Scientist: The target is an antibiotic biosynthesis monooxygenase from Rhodobacterales: MTDKKIHLNGYMDAPPDKFEEVNIAVQEHIALTRAEEGCISFEVTPCPNVKGRFLVAEIFQNRAAFDQHQIRTGQSEWAKITKGMPRTYEITEEA

The starting binder is a nanobody: DVQLQASGGGSVQAGGSLRLSCVASQNNLDDYVLGWYRQVPGSQRERVALIFKDTTSYAGSVEGRFTISRDNAKNSIYLQMNNLKPEDSAVYYCRAVNAREYWGQGTQVTVSS

The predicted pose of the binder on its target:
């Protein structure tokens, strides 16, 4: 039985006065996430059209890899810096 | 692996200056998110400054007084600390992050009133 890949797509909005701090912190979050076993791709980029918005696109090998990513993220500097910032994410499984 | 060696701490009177240094065992520091953190006993380690390539960020309590910088030729990260206050007393740690997180051993800063 093969595990299905997990996709997350959406965005997070940072307040304008926090944008630069978030933009630096996201670089370490990206690097640490890409080093996780089971991370296929992980992209976070500033939205060109919406001030303070970061576009998020993630692919993980299976649910277990995605869940471990969520656990690590919850304990990270990224979680501390971005606490309370609104997120709009859609999580889907590949067929 | 990256090894980080922090130095430059010491004792200084309020209003004084210190420069912290952190030498890394790897070159190409542009690939790392680099930073300085500090900790007083009984508290969590707090972020002081970050640098990634040419972009910097500071904690509000140190903005305008501290400057983080990087010298790629010397594989070094610096924290210039001006107008020091007693509340800046702490152990200061440098940090480097890419695929993994690396910490220096810390250097003590003590600011007397």
């Amino acid at each position: 039985m093969t595990d299905k890949k997990i996709h997350l797509n959406g965005y997070m909005d940072a307040p304008p006065d926090k944008f630069e701090e978030v933009n630096i912190a996201v670089q370490e979050h990206i690097a640490l996430t890409r080093a996780e076993e089971g991370c296929i791709s992980f992209e976070v980029t500033p939205c060109p059209n919406v001030k303070g918005r970061f576009l998020v696109a993630e692919i993980f090998q299976n649910r277990a890899a995605f869940d471990q990513h969520q656990i690590r993220t919850g304990q990270s500097e990224w979680a501390k810096i971005t606490k309370g910032m609104p997120r709009t994410y859609e999580i889907t499984e590949e067929a | 692996d990256v090894q980080l060696q922090a130095s430059g701490g010491g004792s200084v009177q309020a209003g004084g200056s210190l420069r912290l240094s952190c030498v890394a065992s790897q070159n190409n520091l542009d690939d790392y998110v680099l930073g300085w953190y500090r900790q007083v006993p009984g508290s969590q380690r707090e972020r002081v400054a970050l640098i990634f390539k040419d972009t910097t960020s500071y904690a509000g309590s140190v903005e305008g007084r501290f400057t983080i910088s990087r010298d790629n030729a010397k594989n070094s990260i610096y924290l210039q600390m001006n107008n020091l206050k007693p509340e800046d007393s702490a152990v200061y740690y440098c940090r480097a992050v890419n695929a993994r997180e690396y910490w220096g051993q810390g250097t003590q800063v003590t600011v007397s009133s």

How does it sit?

Colleague: All structures and binding outcomes here are computed, not measured. Numbering runs sequentially along each chain, with no antibody scheme.

The nanobody lies against target helices. In its CDR2, L50 and T55 rest on the target's I24, F52 on Q27 and S57 on E21. V33 of CDR1 meets Q27 and E28. In CDR3, R95 forms a salt bridge with E28, while V97 touches E28 and L32. Framework residue R47 pairs with the target's E21 and E77 and leans on I81.

Scientist: What does S57Y do in CDR2?

Colleague: It scores level with the start, which remains the running best. Tyrosine meets the target's E21 as serine does, so the ring seems to fit without adding anything.

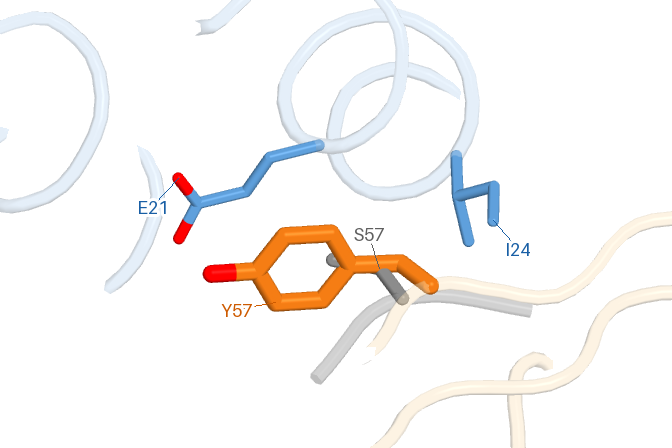
S57Y beside target E21 and I24, with the old side chain gray, the new one orange and target residues blue. Throughout, dashed lines are the polar contacts of just the one model drawn; the text counts only contacts that most of the models share.

Scientist: And S57T+R100N?

Colleague: That variant scores far below the start. Originally S57 contacts the target's E21, and R100 in CDR3 grazes L32. No reliable pose emerges afterwards, and either substitution could be responsible.

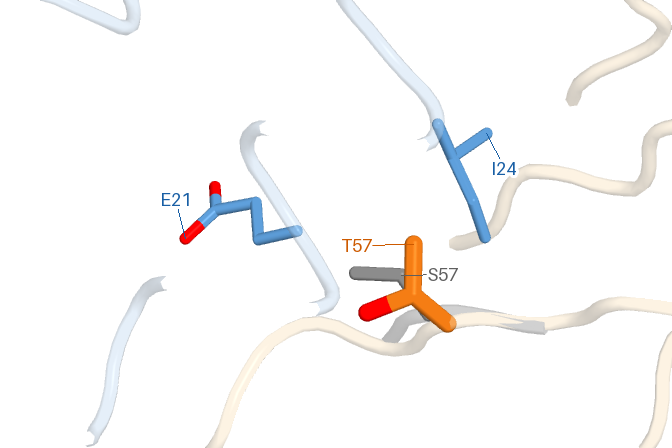
S57T with target E21 and I24.

Scientist: What about R100N+E101D, both in CDR3?

Colleague: The modelled interaction gets much weaker. Both original residues only brush the target's L32, and the variant's placement is uncertain. Both side chains shorten and a positive charge goes, but such faint contacts don't explain the loss.

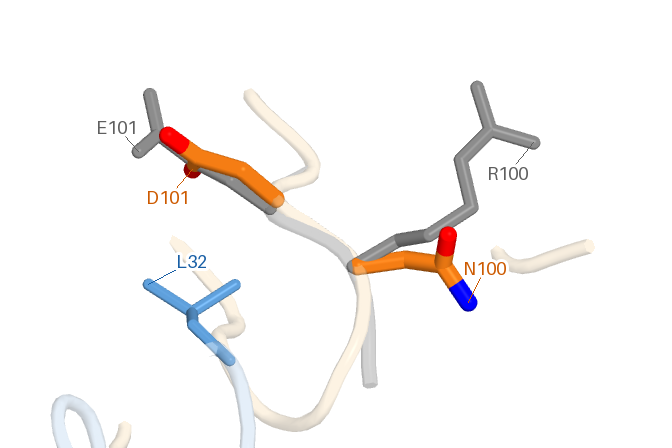
R100N+E101D laid onto the earlier design's pose, near target L32.

Scientist: How does S57I fare?

Colleague: Far below the start, with no dependable pose. Unlike serine and tyrosine, isoleucine branches right next to the backbone, which may be awkward beside the target's E21.

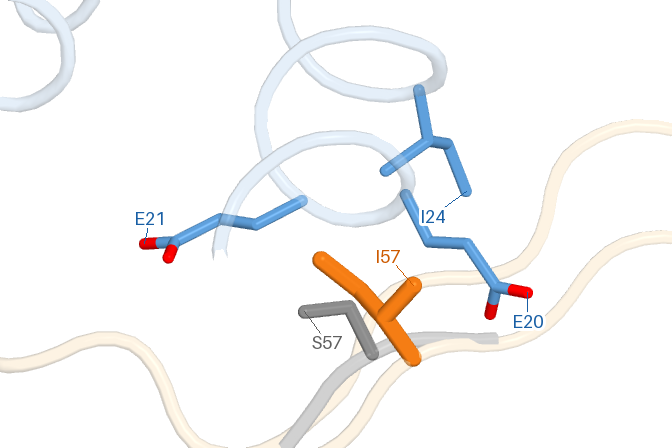
S57I with target E20, E21 and I24.

Scientist: What happens with L50P in CDR2?

Colleague: The modelled interaction gets stronger, making this the running best. Proline keeps leucine's nonpolar contact with the target's I24. Its compact ring may fit more snugly or steady the backbone.

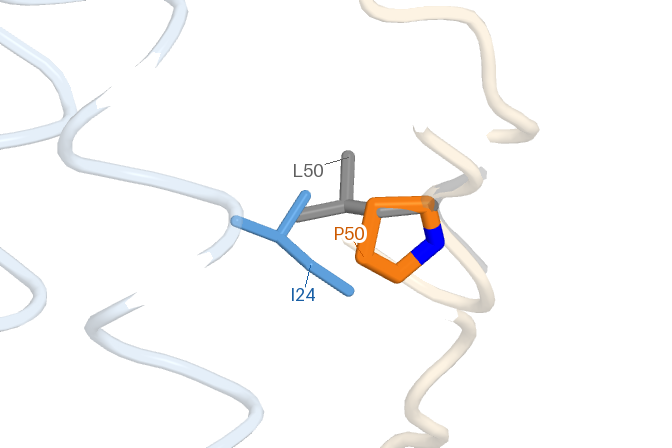
L50P against target I24.

Scientist: With P50 carried forward, what does N98M do?

Colleague: It scores far below the running best. This CDR3 asparagine skims the target's A31 and L32, and with methionine the binder has no convincing placement. Nonpolar neighbours apparently don't guarantee room for a longer, greasy side chain.

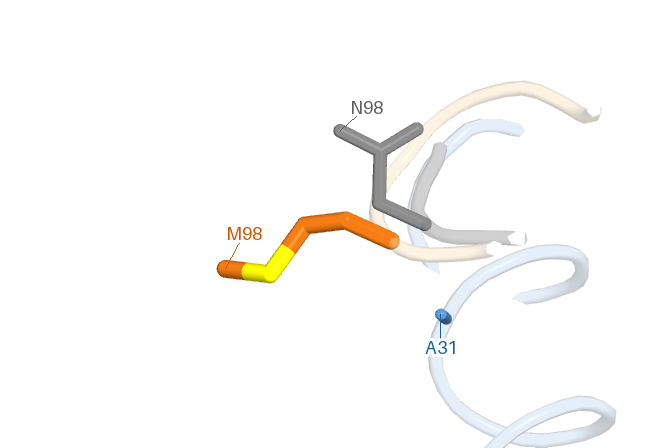
N98M near target A31.

Scientist: And N98P?

Colleague: Again the modelled interaction gets much weaker, leaving the pose unresolved. Proline removes both the polar side chain and the backbone NH, either of which might support the loop beside the target's A31.

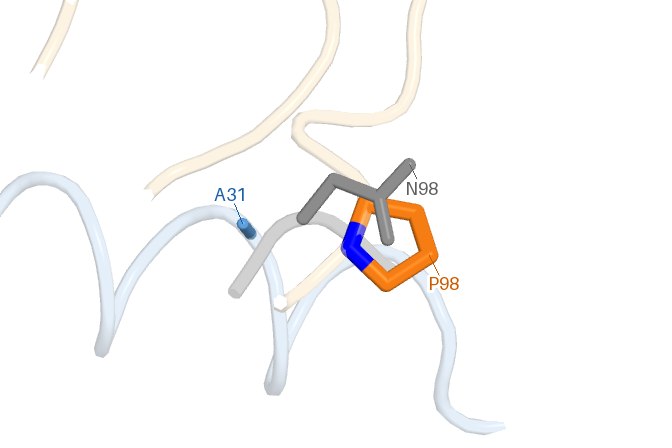
N98P near target A31.

Scientist: What about S57T alone on the running best?

Colleague: It scores below that design. The residue's contact shifts from the target's E21 to E20. Threonine keeps a hydroxyl but branches like isoleucine, reinforcing the suspicion that such branching fits poorly here.

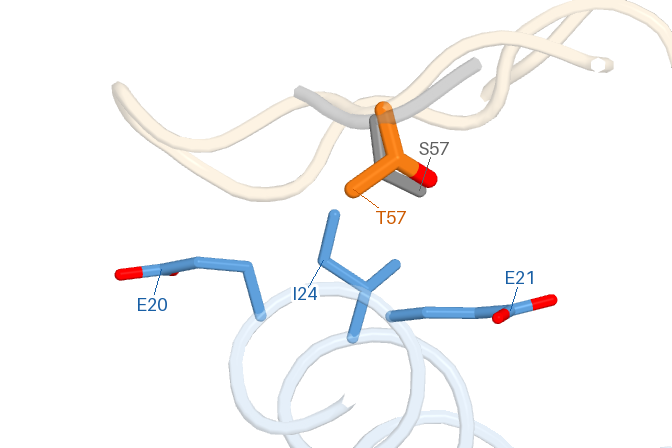
S57T with target E20, E21 and I24.

Scientist: How does P50A+V97P compare?

Colleague: It falls far below the running best. P50 lies on the target's I24, and V97 on E28 and L32, but the variant cannot be placed reliably. Alanine offers less surface and proline might distort CDR3; their effects can't be separated.

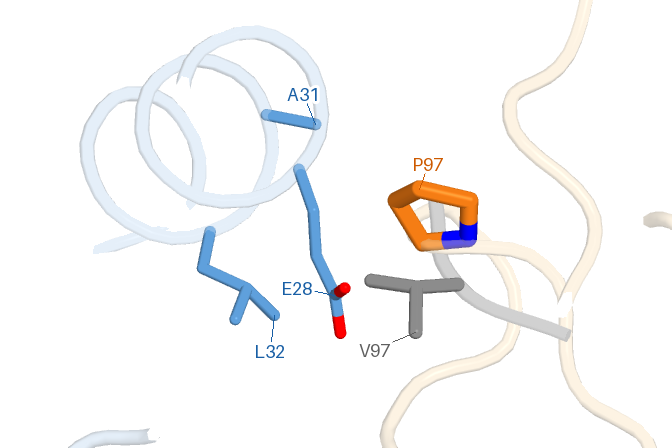
V97P with target E28, A31 and L32.

Scientist: And N98S?

Colleague: The modelled interaction is about unchanged, so N98 stays. Serine makes the same glancing contact with the target's A31 and L32. A small side chain able to hydrogen-bond may be what the loop needs.

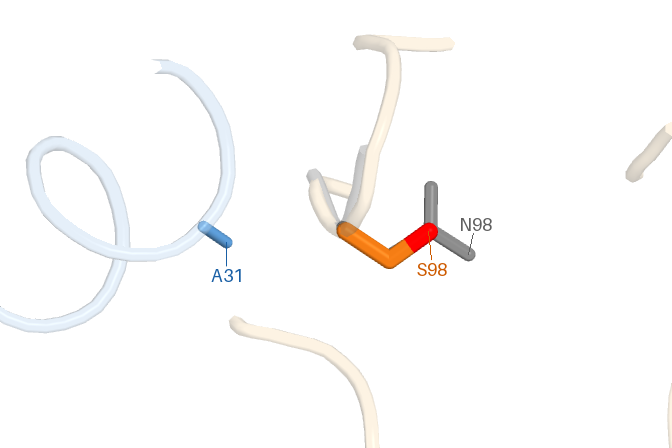
N98S near target A31.

Scientist: Back in CDR2, what does F52I do?

Colleague: It scores below the running best. Isoleucine retains the contact with the target's Q27 and also reaches I24, so touching more residues isn't enough. A flat ring may lie better against the glutamine.

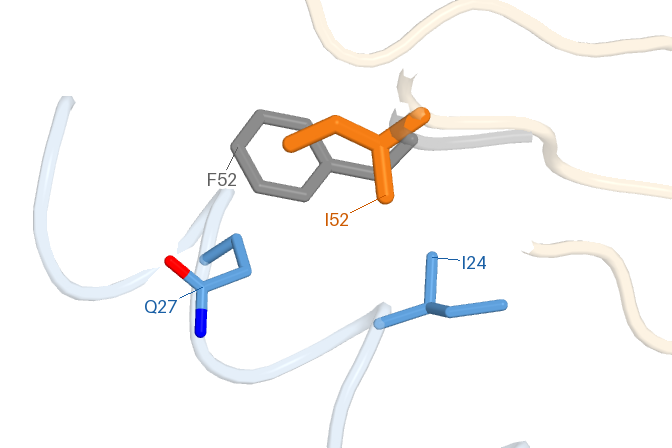
F52I with target I24 and Q27.

Scientist: What about F52L+T56E?

Colleague: The modelled interaction gets weaker. Leucine still meets the target's Q27, position 56 still grazes I24, and the binder's R47 gains a contact with A25. Losing the ring could cost something, as could adding negative charge near an acidic helix.

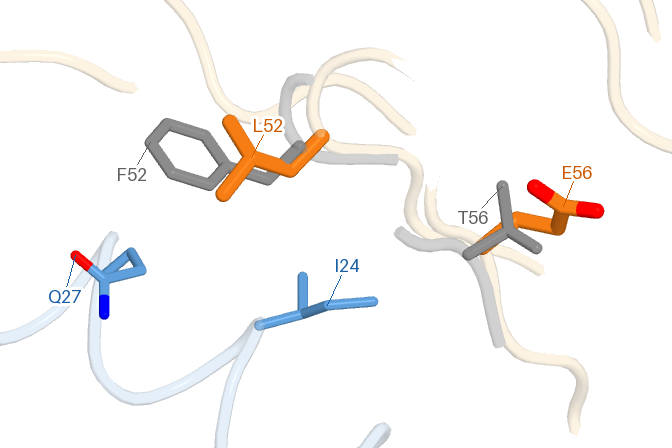
F52L+T56E with target I24 and Q27.

Scientist: And P50L+N98A?

Colleague: This pair scores far below the running best and yields no trustworthy pose. It restores the less favored leucine at the position facing the target's I24 and removes the polar group near A31 and L32. Both may contribute.

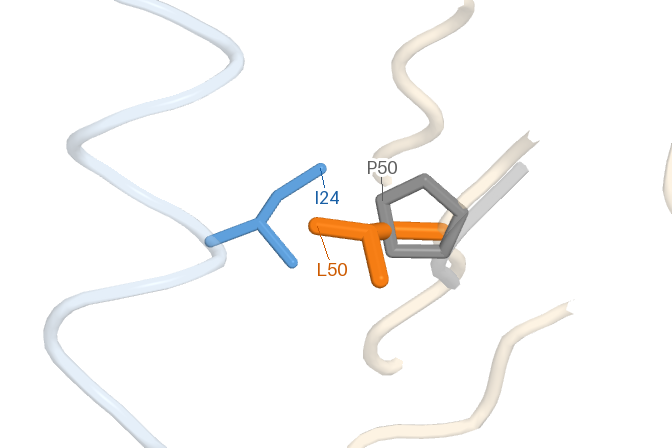
P50L with target I24.

Scientist: What comes of F52Y+T55E?

Colleague: It scores above the running best and replaces it. Tyrosine keeps a ring on the target's Q27, while E55 preserves threonine's contact with I24 and adds a hydrogen bond to N23. Glutamate's longer reach plausibly helps, though neither substitution is tested alone.

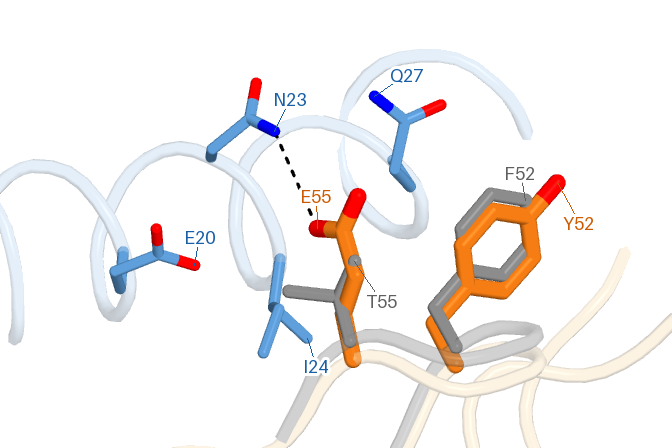
F52Y+T55E with target E20, N23, I24 and Q27.

Scientist: From there, what does Y52F+R95F do?

Colleague: The modelled interaction gets stronger, and both are carried forward. The restored F52 touches the target's I24 as well as Q27. F95 gives up arginine's salt bridge and only brushes E28. Elsewhere, the binder's Y37 gains a hydrogen bond to E77, and its E101 settles against L32. The interface may be readjusting enough to outweigh the lost bridge, but neither substitution can take sole credit.

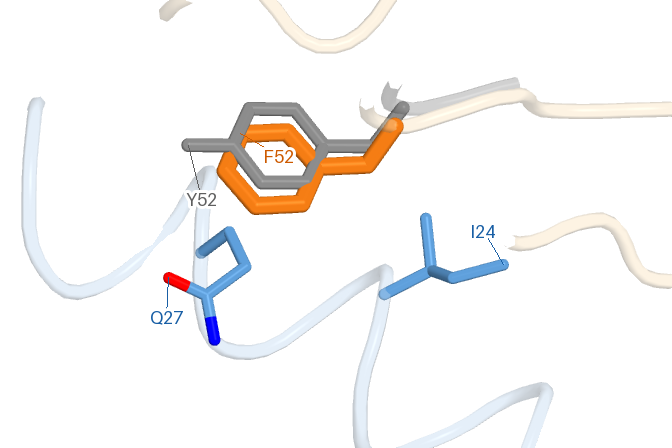
Y52F with target I24 and Q27.

Scientist: And N98A on that design?

Colleague: It scores far below the running best. Alanine skims the target's A31 and L32 just as asparagine does, so the contacts don't explain it. Since serine is tolerated, a polar group here may help shape CDR3.

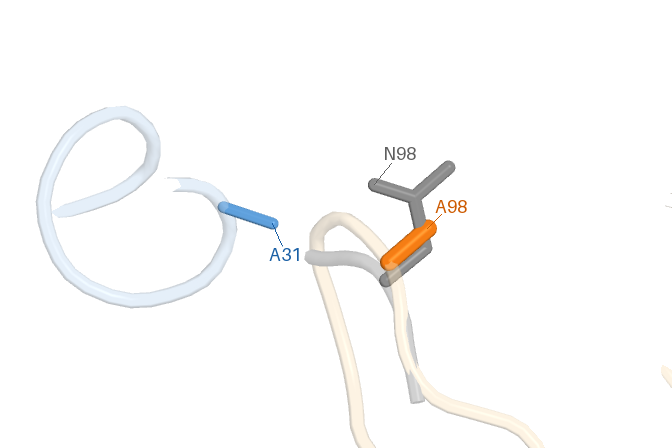
N98A near target A31.

Scientist: Which design is best overall?

Colleague: The one carrying L50P+T55E+R95F, which scores far above the start and has a confidently predicted interface: DVQLQASGGGSVQAGGSLRLSCVASQNNLDDYVLGWYRQVPGSQRERVAPIFKDETSYAGSVEGRFTISRDNAKNSIYLQMNNLKPEDSAVYYCFAVNAREYWGQGTQVTVSS

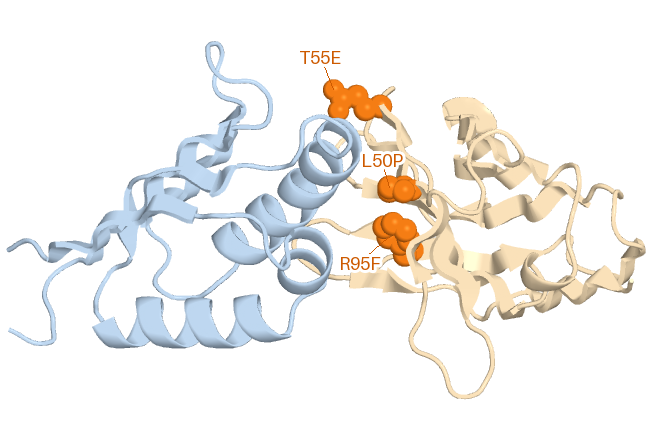
The whole final complex, target pale blue and binder pale orange, with side chains that differ from the start as orange spheres.

Scientist: So what does this target want from a binder?

Colleague: The predictions favor nonpolar cover over the target's I24 and Q27, supplied by the binder's V33, a compact proline at 50 and an aromatic ring at 52. V97 and E101 cover the target's L32.

Polar contacts surround that patch: the binder's E55 hydrogen-bonds to N23, and Y37 to E77. Its R47 rests on I81 and, in the final design, forms the salt bridge with E28, which may explain why position 95 can be phenylalanine. The support for E55 and F95 comes only from paired substitutions.

The predictions also favor serine or tyrosine at binder position 57, and a small polar residue at 98, even though it hardly meets the target. They disfavor threonine or isoleucine at 57, isoleucine at 52, and methionine, proline or alanine at 98. Variants containing F52L, R100N or V97P also score lower, though each carries another substitution that may share the blame.